The target is a membrane protein from Streptomyces finlayi, possibly a single domain of it.

Target sequence: MPVVLTVFITALQAALWGYARNLAQSAAREGVTAGRMYGAGPGAGAAQARSVLKRRAGTNLTGHAVSTAGSSPNLIRITVTGRAQSLVPGIPDWPVTAQASGEVERWTVPQ

Starting minibinder sequence: SMLEEVKIFKSLARGIARRAKKEGNKELLEAIHAIVKEFAASMLEEALEEGEEDLEEIAEELEEMIEESKELLD

Structure prediction before any mutation:
Amino acid sequence: MPVVLTVFITALQAALWGYARNLAQSAAREGVTAGRMYGAGPGAGAAQARSVLKRRAGTNLTGHAVSTAGSSPNLIRITVTGRAQSLVPGIPDWPVTAQASGEVERWTVPQ
Amino acid sequence: SMLEEVKIFKSLARGIARRAKKEGNKELLEAIHAIVKEFAASMLEEALEEGEEDLEEIAEELEEMIEESKELLD
Repeated sequence: MPVVLTVFITALQAALWGYARNLAQSAAREGVTAGRMYGAGPGAGAAQARSVLKRRAGTNLTGHAVSTAGSSPNLIRITVTGRAQSLVPGIPDWPVTAQASGEVERWTVPQ
Repeated sequence: SMLEEVKIFKSLARGIARRAKKEGNKELLEAIHAIVKEFAASMLEEALEEGEEDLEEIAEELEEMIEESKELLD
């Protein structure tokens, strides 16, 4: 078993997966920021998350989808899913899931 | 063989680095370059330790791999 080769292929895989996961998390958080604003809602949050993914995902996060499940009138919850590229032939791309939530701003932004 | 292992890694790293360059992904390019440098150091050390007959060719492939990944950062 080529130990050095295996270790460093694993390192490359981890870098790809880590980047994809961080991207999904960033999209979820930007979605929450948009959706929690007074008058916006979960749909606006999902739209923002999808916009981030369209601009930045490329080949690093594929099959991406955005869900607002778990949201309520007082809570925005954005879940981003997708797949990170697998480097090993015969192993399917790795699932990625990231989630963020935030409370809806009440009334106006008076601060 | 060790030379074949080096060529396998070089081909893989080159493919993902070129794709990262095409997409303007500098962060990923930096990570790949760092990994390539560590792979080369580890592989050269192992080749020297085991007295590989292909040492010169291994060193050339490793040097090329490092240079290729570095140029993509520019």

All structures and binding effects described here are computed, and only experiments could confirm them.

The first step swaps binder arginine 19 to glutamate, glutamate 23 to arginine and glutamate 27 to leucine, and ranks far worse than its parent, the starting design. In the parent, Arg19 hydrogen-bonds to target Thr59 and Gln85, Glu23 bonds to target Thr59 and Asn60, and Glu27 only grazes target Tyr19. The variant cannot be placed reliably on the target. Reversing both charges on helix 1 may spoil these bonds to the target's loops, though no swap is tested alone.

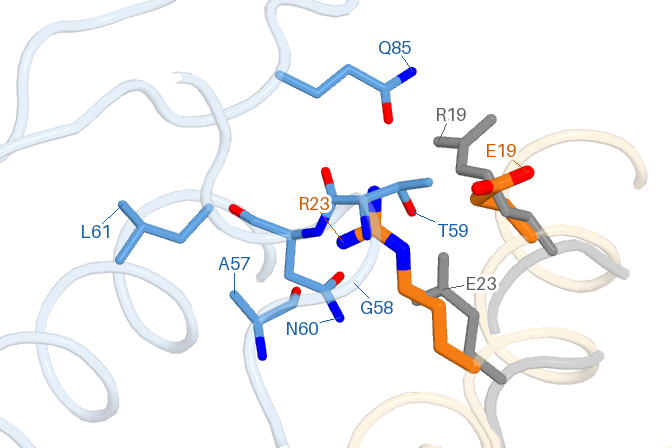
Arginine 19 to glutamate and glutamate 23 to arginine, overlaid on the parent's pose near target Thr59, Asn60 and Gln85, with old side chains gray, new ones orange and target residues blue. Only one of the repeated predictions is pictured each time, with dashes for its possible hydrogen bonds; only those that persist from model to model count as bonds in the text.

Changing phenylalanine 9 to histidine, asparagine 25 to aspartate and leucine 28 to tryptophan is predicted to diminish binding greatly. In the parent, Phe9 lies against target Leu5, Phe8 and Leu12, Asn25 against target Tyr19, and Leu28 against target Ala15 and Leu16. Again no dependable pose emerges. Histidine may be too polar for this greasy helical face, or tryptophan too bulky.

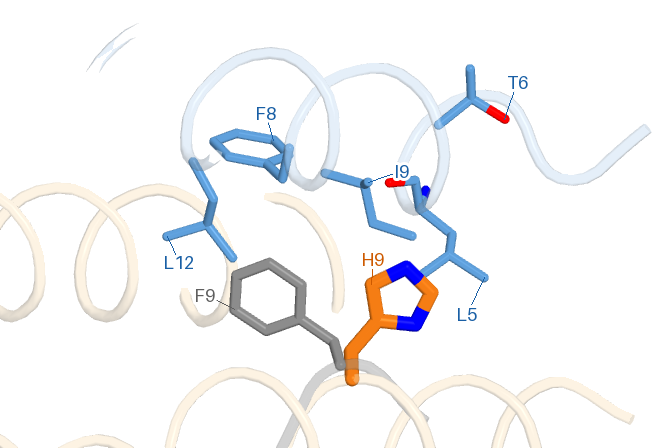
Phenylalanine 9 to histidine, overlaid on the parent's pose beside target Leu5, Phe8 and Leu12.

A lone swap on helix 2, glutamate 46 to glutamine, leaves the ranking about the same. Glutamate brushes target Val4, and glutamine brushes both Val4 and Met1. The charge seems to matter little at this edge of the interface, and the starting design remains the parent.

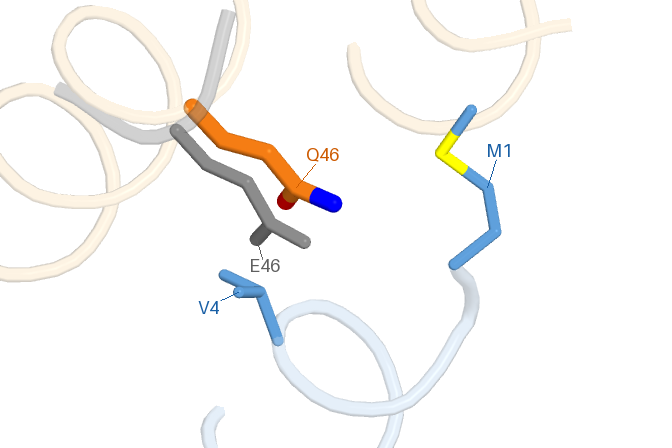
Glutamate 46 to glutamine, near target Met1 and Val4.

The next step combines glutamate 23 to glutamine, leucine 28 to alanine and phenylalanine 39 to tyrosine, and ranks much worse. Its position on the target is too uncertain to read contacts from. Plausibly, glutamine is a weaker partner for target Thr59 and Asn60, alanine covers less of target Ala15 and Leu16, and tyrosine brings a hydroxyl to the nonpolar target Val4 and Phe8.

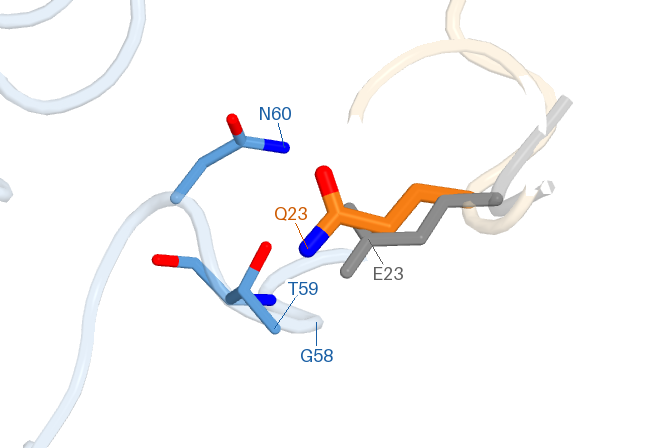
Glutamate 23 to glutamine, overlaid on the parent's pose by target Gly58, Thr59 and Asn60.

Swapping isoleucine 8 to tyrosine, arginine 19 to glutamine and alanine 31 to glutamate is predicted to boost binding. Where Ile8 hardly reaches target Leu5, the larger Tyr8 rests on both Leu5 and Ile9. Gln19 keeps the hydrogen bond to target Thr59 but gives up the one to Gln85. On helix 2, Glu31 meets target Ala15, which alanine does not steadily reach. Wider coverage of the target helix may explain the gain, and all three swaps enter the new parent.

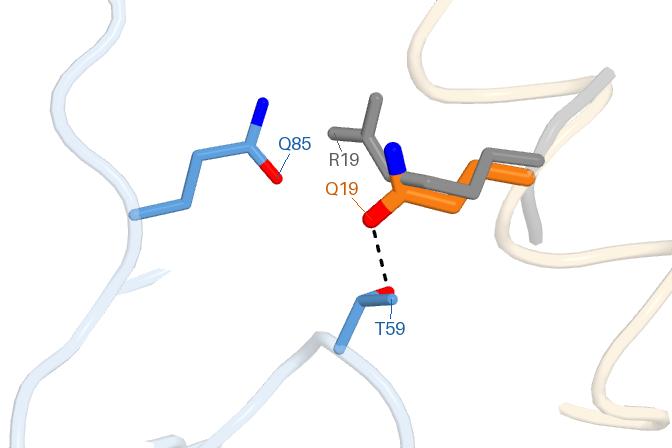
Arginine 19 to glutamine, with target Thr59 and Gln85.

From this parent, glutamate 5 to glycine, asparagine 25 to aspartate and leucine 28 to isoleucine together rank far worse. Gly5 all but loses target Leu5, and Ile28 trades target Leu16 for Tyr19. Although Asp25 gains a hydrogen bond to that tyrosine, binder Glu23 loses its bonds to target Thr59, and binder Tyr8 leaves target Leu5. These losses may outweigh the new bond, and glycine could also loosen helix 1.

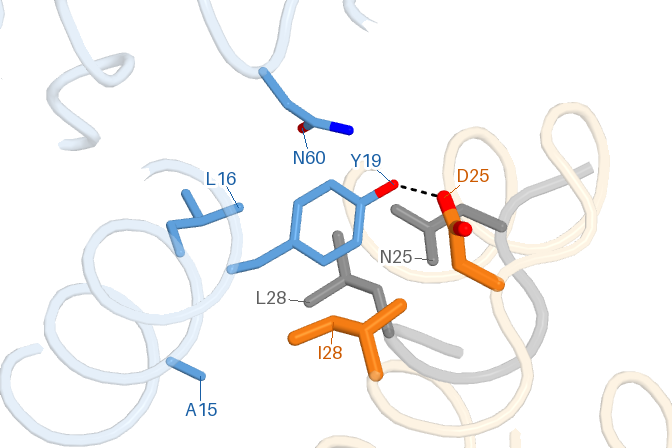
Leucine 28 to isoleucine and asparagine 25 to aspartate, near target Ala15, Leu16 and Tyr19.

A step with tyrosine 8 to arginine, alanine 13 to proline and glutamate 23 to glutamine is expected to diminish binding sharply. Arg8 makes no lasting contact, and Gln23 leaves target Thr59 and Asn60 for Tyr19 and Arg56, bonding to the latter's backbone. Pro13 gains target Phe8 and Leu12, but binder Phe9 loses both. Proline cannot donate a backbone hydrogen bond, so it may distort helix 1 and contribute to this rearrangement.

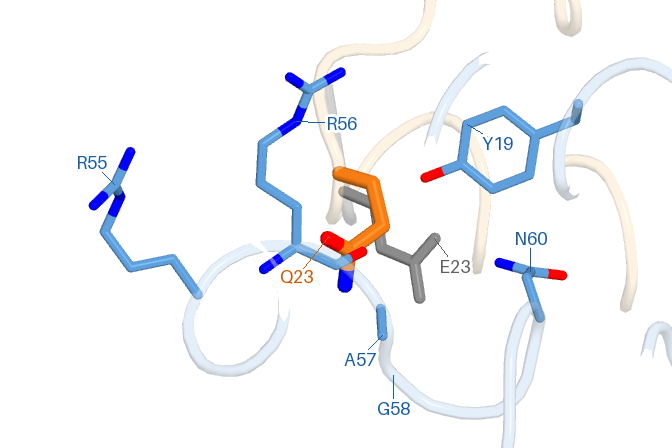
Glutamate 23 to glutamine near target Tyr19, Arg56 and Asn60, with the parent overlaid on the new pose.

On its own, phenylalanine 39 to methionine ranks worse. From helix 2, the ring spans target Val4, Leu5 and Phe8, whereas methionine retains only Phe8. Farther away, binder Gln19 loses its hydrogen bond to target Thr59. Both side chains are hydrophobic, so the broad, rigid shape of phenylalanine is probably what suits this patch.

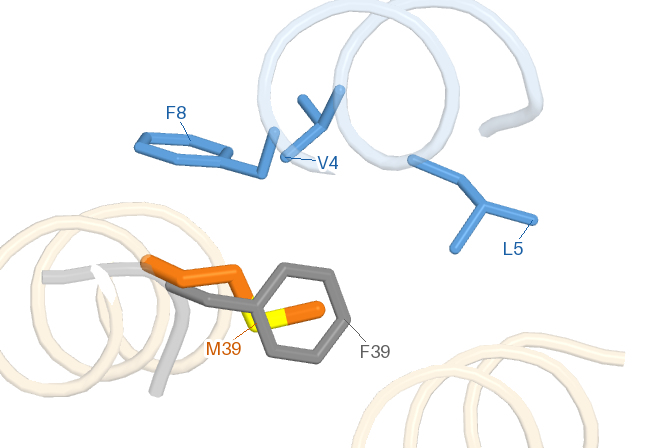
Phenylalanine 39 to methionine, against target Val4, Leu5 and Phe8.

Replacing glutamate 5 to methionine along with leucine 12 to phenylalanine and glutamate 27 to valine brings a large predicted fall in binding. Met5 moves from target Leu5 to Met1, and Val27 makes no steady contact. Binder Phe12 keeps target Ile9 and Leu87 but loses target Leu12. Binder Tyr8 also leaves target Ile9, and Gln19 parts from target Thr59. These greasier side chains may simply seat helix 1 less well.

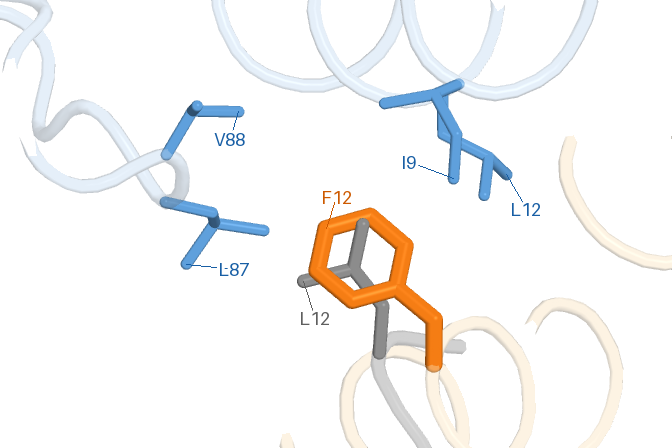
Leucine 12 to phenylalanine, among target Ile9, Leu12 and Leu87.

Isoleucine 16 to leucine, glutamate 46 to glutamine and serine 69 to threonine jointly rank better. In the parent, Ile16 touches only target Leu12, while leucine also reaches target Leu16 and Leu87. Gln46 still skims target Val4, and Thr69 on helix 3 stays off the interface. Binder Asn25 gains a hydrogen bond to target Tyr19 and Ile32 meets target Leu12, although binder Leu12 loses target Ile9. Leucine's different branching may fit this hydrophobic cluster better, but its effect is not isolated. All three swaps are carried forward.

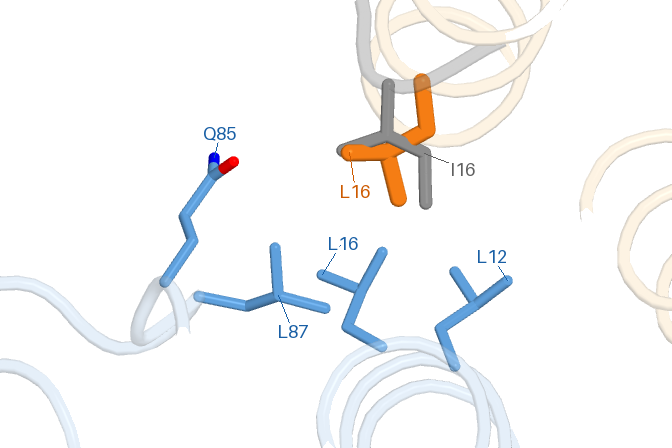
Isoleucine 16 to leucine, with target Leu12, Leu16 and Leu87.

Three swaps on helix 2, leucine 28 to tyrosine, glutamate 38 to lysine and serine 42 to isoleucine, are predicted to diminish binding. Tyr28 keeps target Ala15 and Leu16 and adds a hydrogen bond to the backbone of target Leu12. Lys38 stays against target Phe8, and Ile42 extends from Phe8 to Val4. These local gains do not explain the result. The cost may lie elsewhere, as binder Asn25 loses its bond to target Tyr19 and Phe39 loses target Leu5.

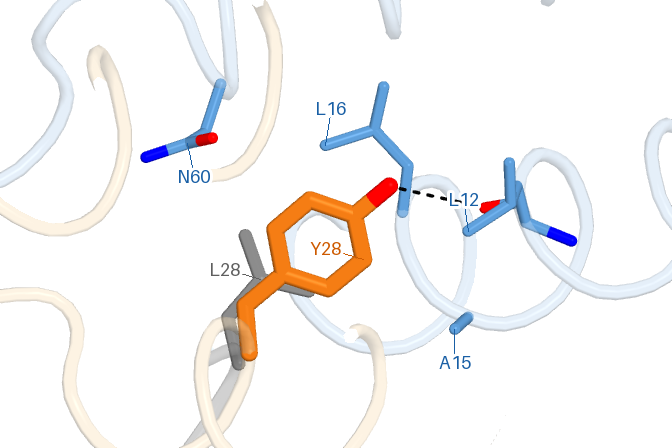
Leucine 28 to tyrosine, beside target Leu12, Ala15 and Leu16.

The single swap of alanine 20 to glutamine is predicted to boost binding. Alanine has no steady partner from this spot on helix 1, but the longer glutamine hydrogen-bonds to target Asn60. Binder Phe9 also picks up target Ile9, while Leu28 loses target Leu16. An amide can both donate and accept hydrogen bonds, which likely suits this polar loop. The variant becomes the parent.

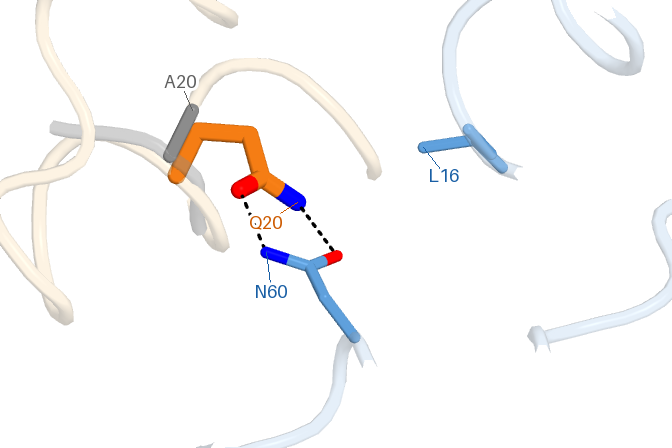
Alanine 20 to glutamine, near target Leu16 and Asn60.

With glutamate 23 to tyrosine, isoleucine 35 to leucine and glutamine 46 to alanine, the design ranks worse. Glu23 bonds to both the side chain and backbone of target Thr59, whereas Tyr23 merely rests against Gly58. Leu35 adds target Phe8 to its contacts with Ala11 and Leu12, Ala46 loses a faint touch on target Val4, and binder Phe9 leaves target Ile9. The missing loop bonds are a likely cause.

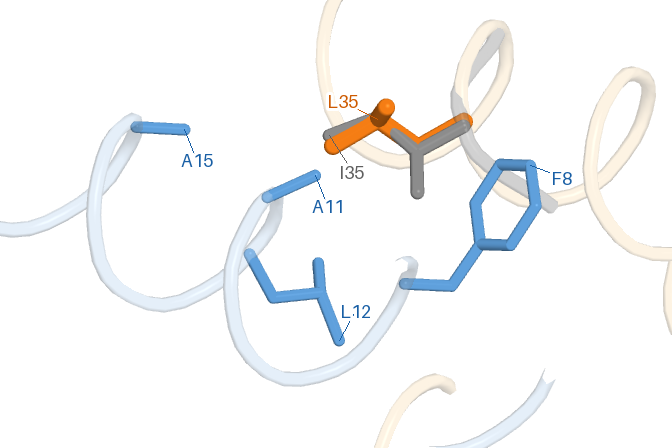
Isoleucine 35 to leucine, facing target Phe8, Ala11 and Leu12.

Another step pairs phenylalanine 9 to leucine with asparagine 25 to glutamine and phenylalanine 39 to tryptophan, and ranks far worse. The smaller Leu9 no longer reaches target Leu12. Gln25 keeps its bond to target Tyr19 and adds one to the Arg56 backbone, while Trp39 bonds to the target Val4 backbone but loses Leu5. Binder Ala13, Ile35 and Val36 gather around target Phe8, and binder Leu12 leaves target Leu12 and Leu87. The extra hydrogen bonds apparently cannot repay this shift in packing.

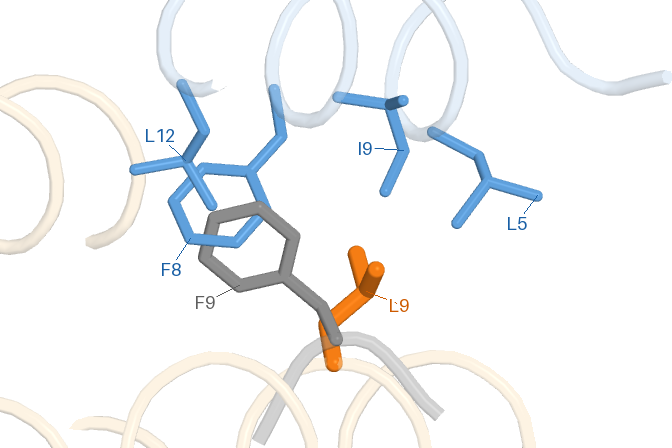
Phenylalanine 9 to leucine, with target Leu5, Phe8, Ile9 and Leu12.

Taken together, glutamate 5 to arginine, phenylalanine 9 to tryptophan and glutamate 31 to isoleucine are predicted to diminish binding markedly. Arg5 loses target Pro2 and scarcely meets Leu5, and Ile31 only grazes target Ala15. Despite its size, Trp9 loses target Leu12, just as Leu9 does. Binder Tyr8 also comes away from target Leu5 and Ile9, and binder Leu12 from target Leu12. Position 9 seems to need a particular shape, although the accompanying swaps cloud that inference.

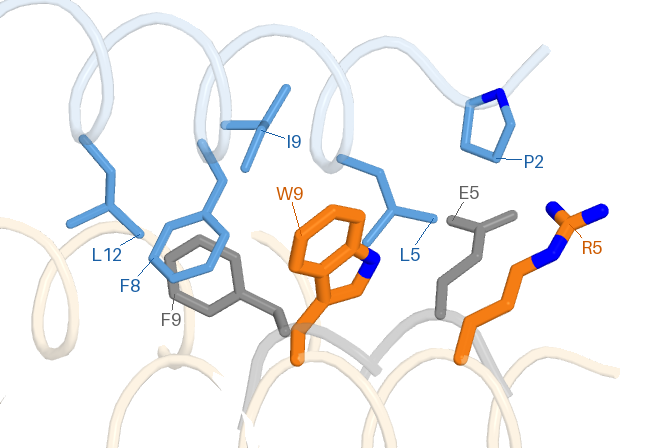
Phenylalanine 9 to tryptophan and glutamate 5 to arginine, along target Pro2, Leu5, Phe8, Ile9 and Leu12.

Swapping glutamate 5 to tryptophan, glutamine 19 to histidine and asparagine 25 to isoleucine ranks much worse. In this parent, Glu5 lies against target Pro2 and Leu5, Gln19 bonds to target Thr59 and Gln85, and Asn25 bonds to target Tyr19. The variant yields no trustworthy pose. Isoleucine's side chain cannot hydrogen-bond, and the two rings may fit poorly, but the cause remains unresolved.

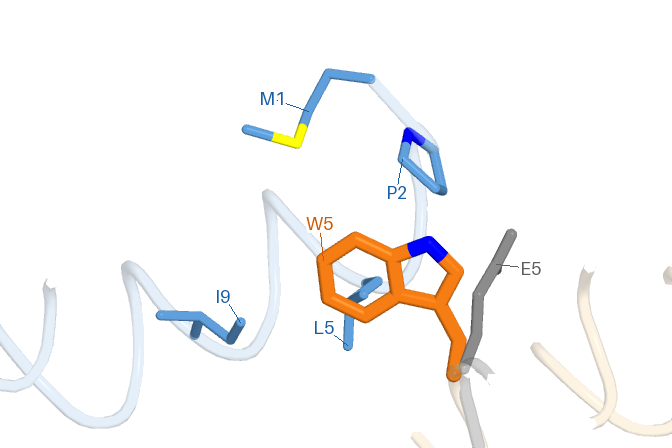
Glutamate 5 to tryptophan, overlaid on the parent's pose near target Pro2 and Leu5.

The best design overall is the parent formed by alanine 20 to glutamine. It also carries Tyr8, Leu16, Gln19, Glu31, Gln46 and Thr69, ranks far better than the start, and has a confidently predicted interface.

Best minibinder sequence: SMLEEVKYFKSLARGLARQQKKEGNKELLEEIHAIVKEFAASMLEQALEEGEEDLEEIAEELEEMIEETKELLD

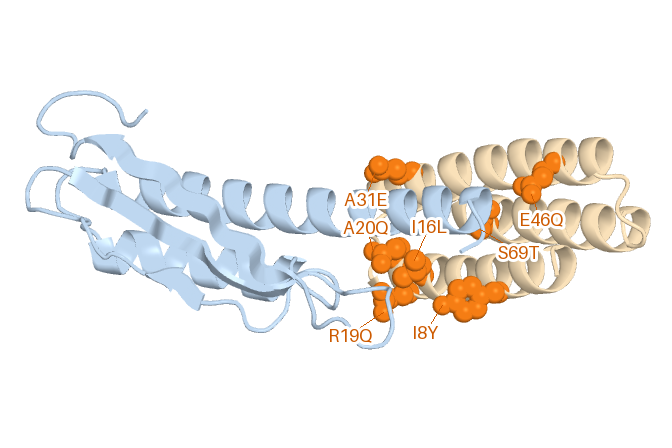
The final complex, with the target pale blue, the binder pale orange and side chains that differ from the start as orange spheres.

The predictions favor a binder that covers the target's hydrophobic helix with closely fitting side chains. Aromatic Tyr8, Phe9 and Phe39 on the binder cover the stretch from target Val4 to Leu12. Aliphatic residues at binder positions 12, 16, 28, 32 and 35 continue the surface over target Ala11, Leu12, Ala15, Leu16 and Tyr19 and out to Leu87. Beside this surface, the predictions favor polar partners on the binder: Gln19 for target Thr59 and Gln85, Gln20 for Asn60, Glu23 for Thr59, and Asn25 for Tyr19.

Single swaps support phenylalanine over methionine at position 39 and glutamine over alanine at position 20, and suggest that position 46 tolerates losing its charge. The other preferences rest on combined swaps and are less certain. On that evidence, the predictions disfavor replacing Phe9, Leu28 or Glu23, putting glycine or proline in helix 1, and adding bulk or hydrogen bonds at the expense of existing packing.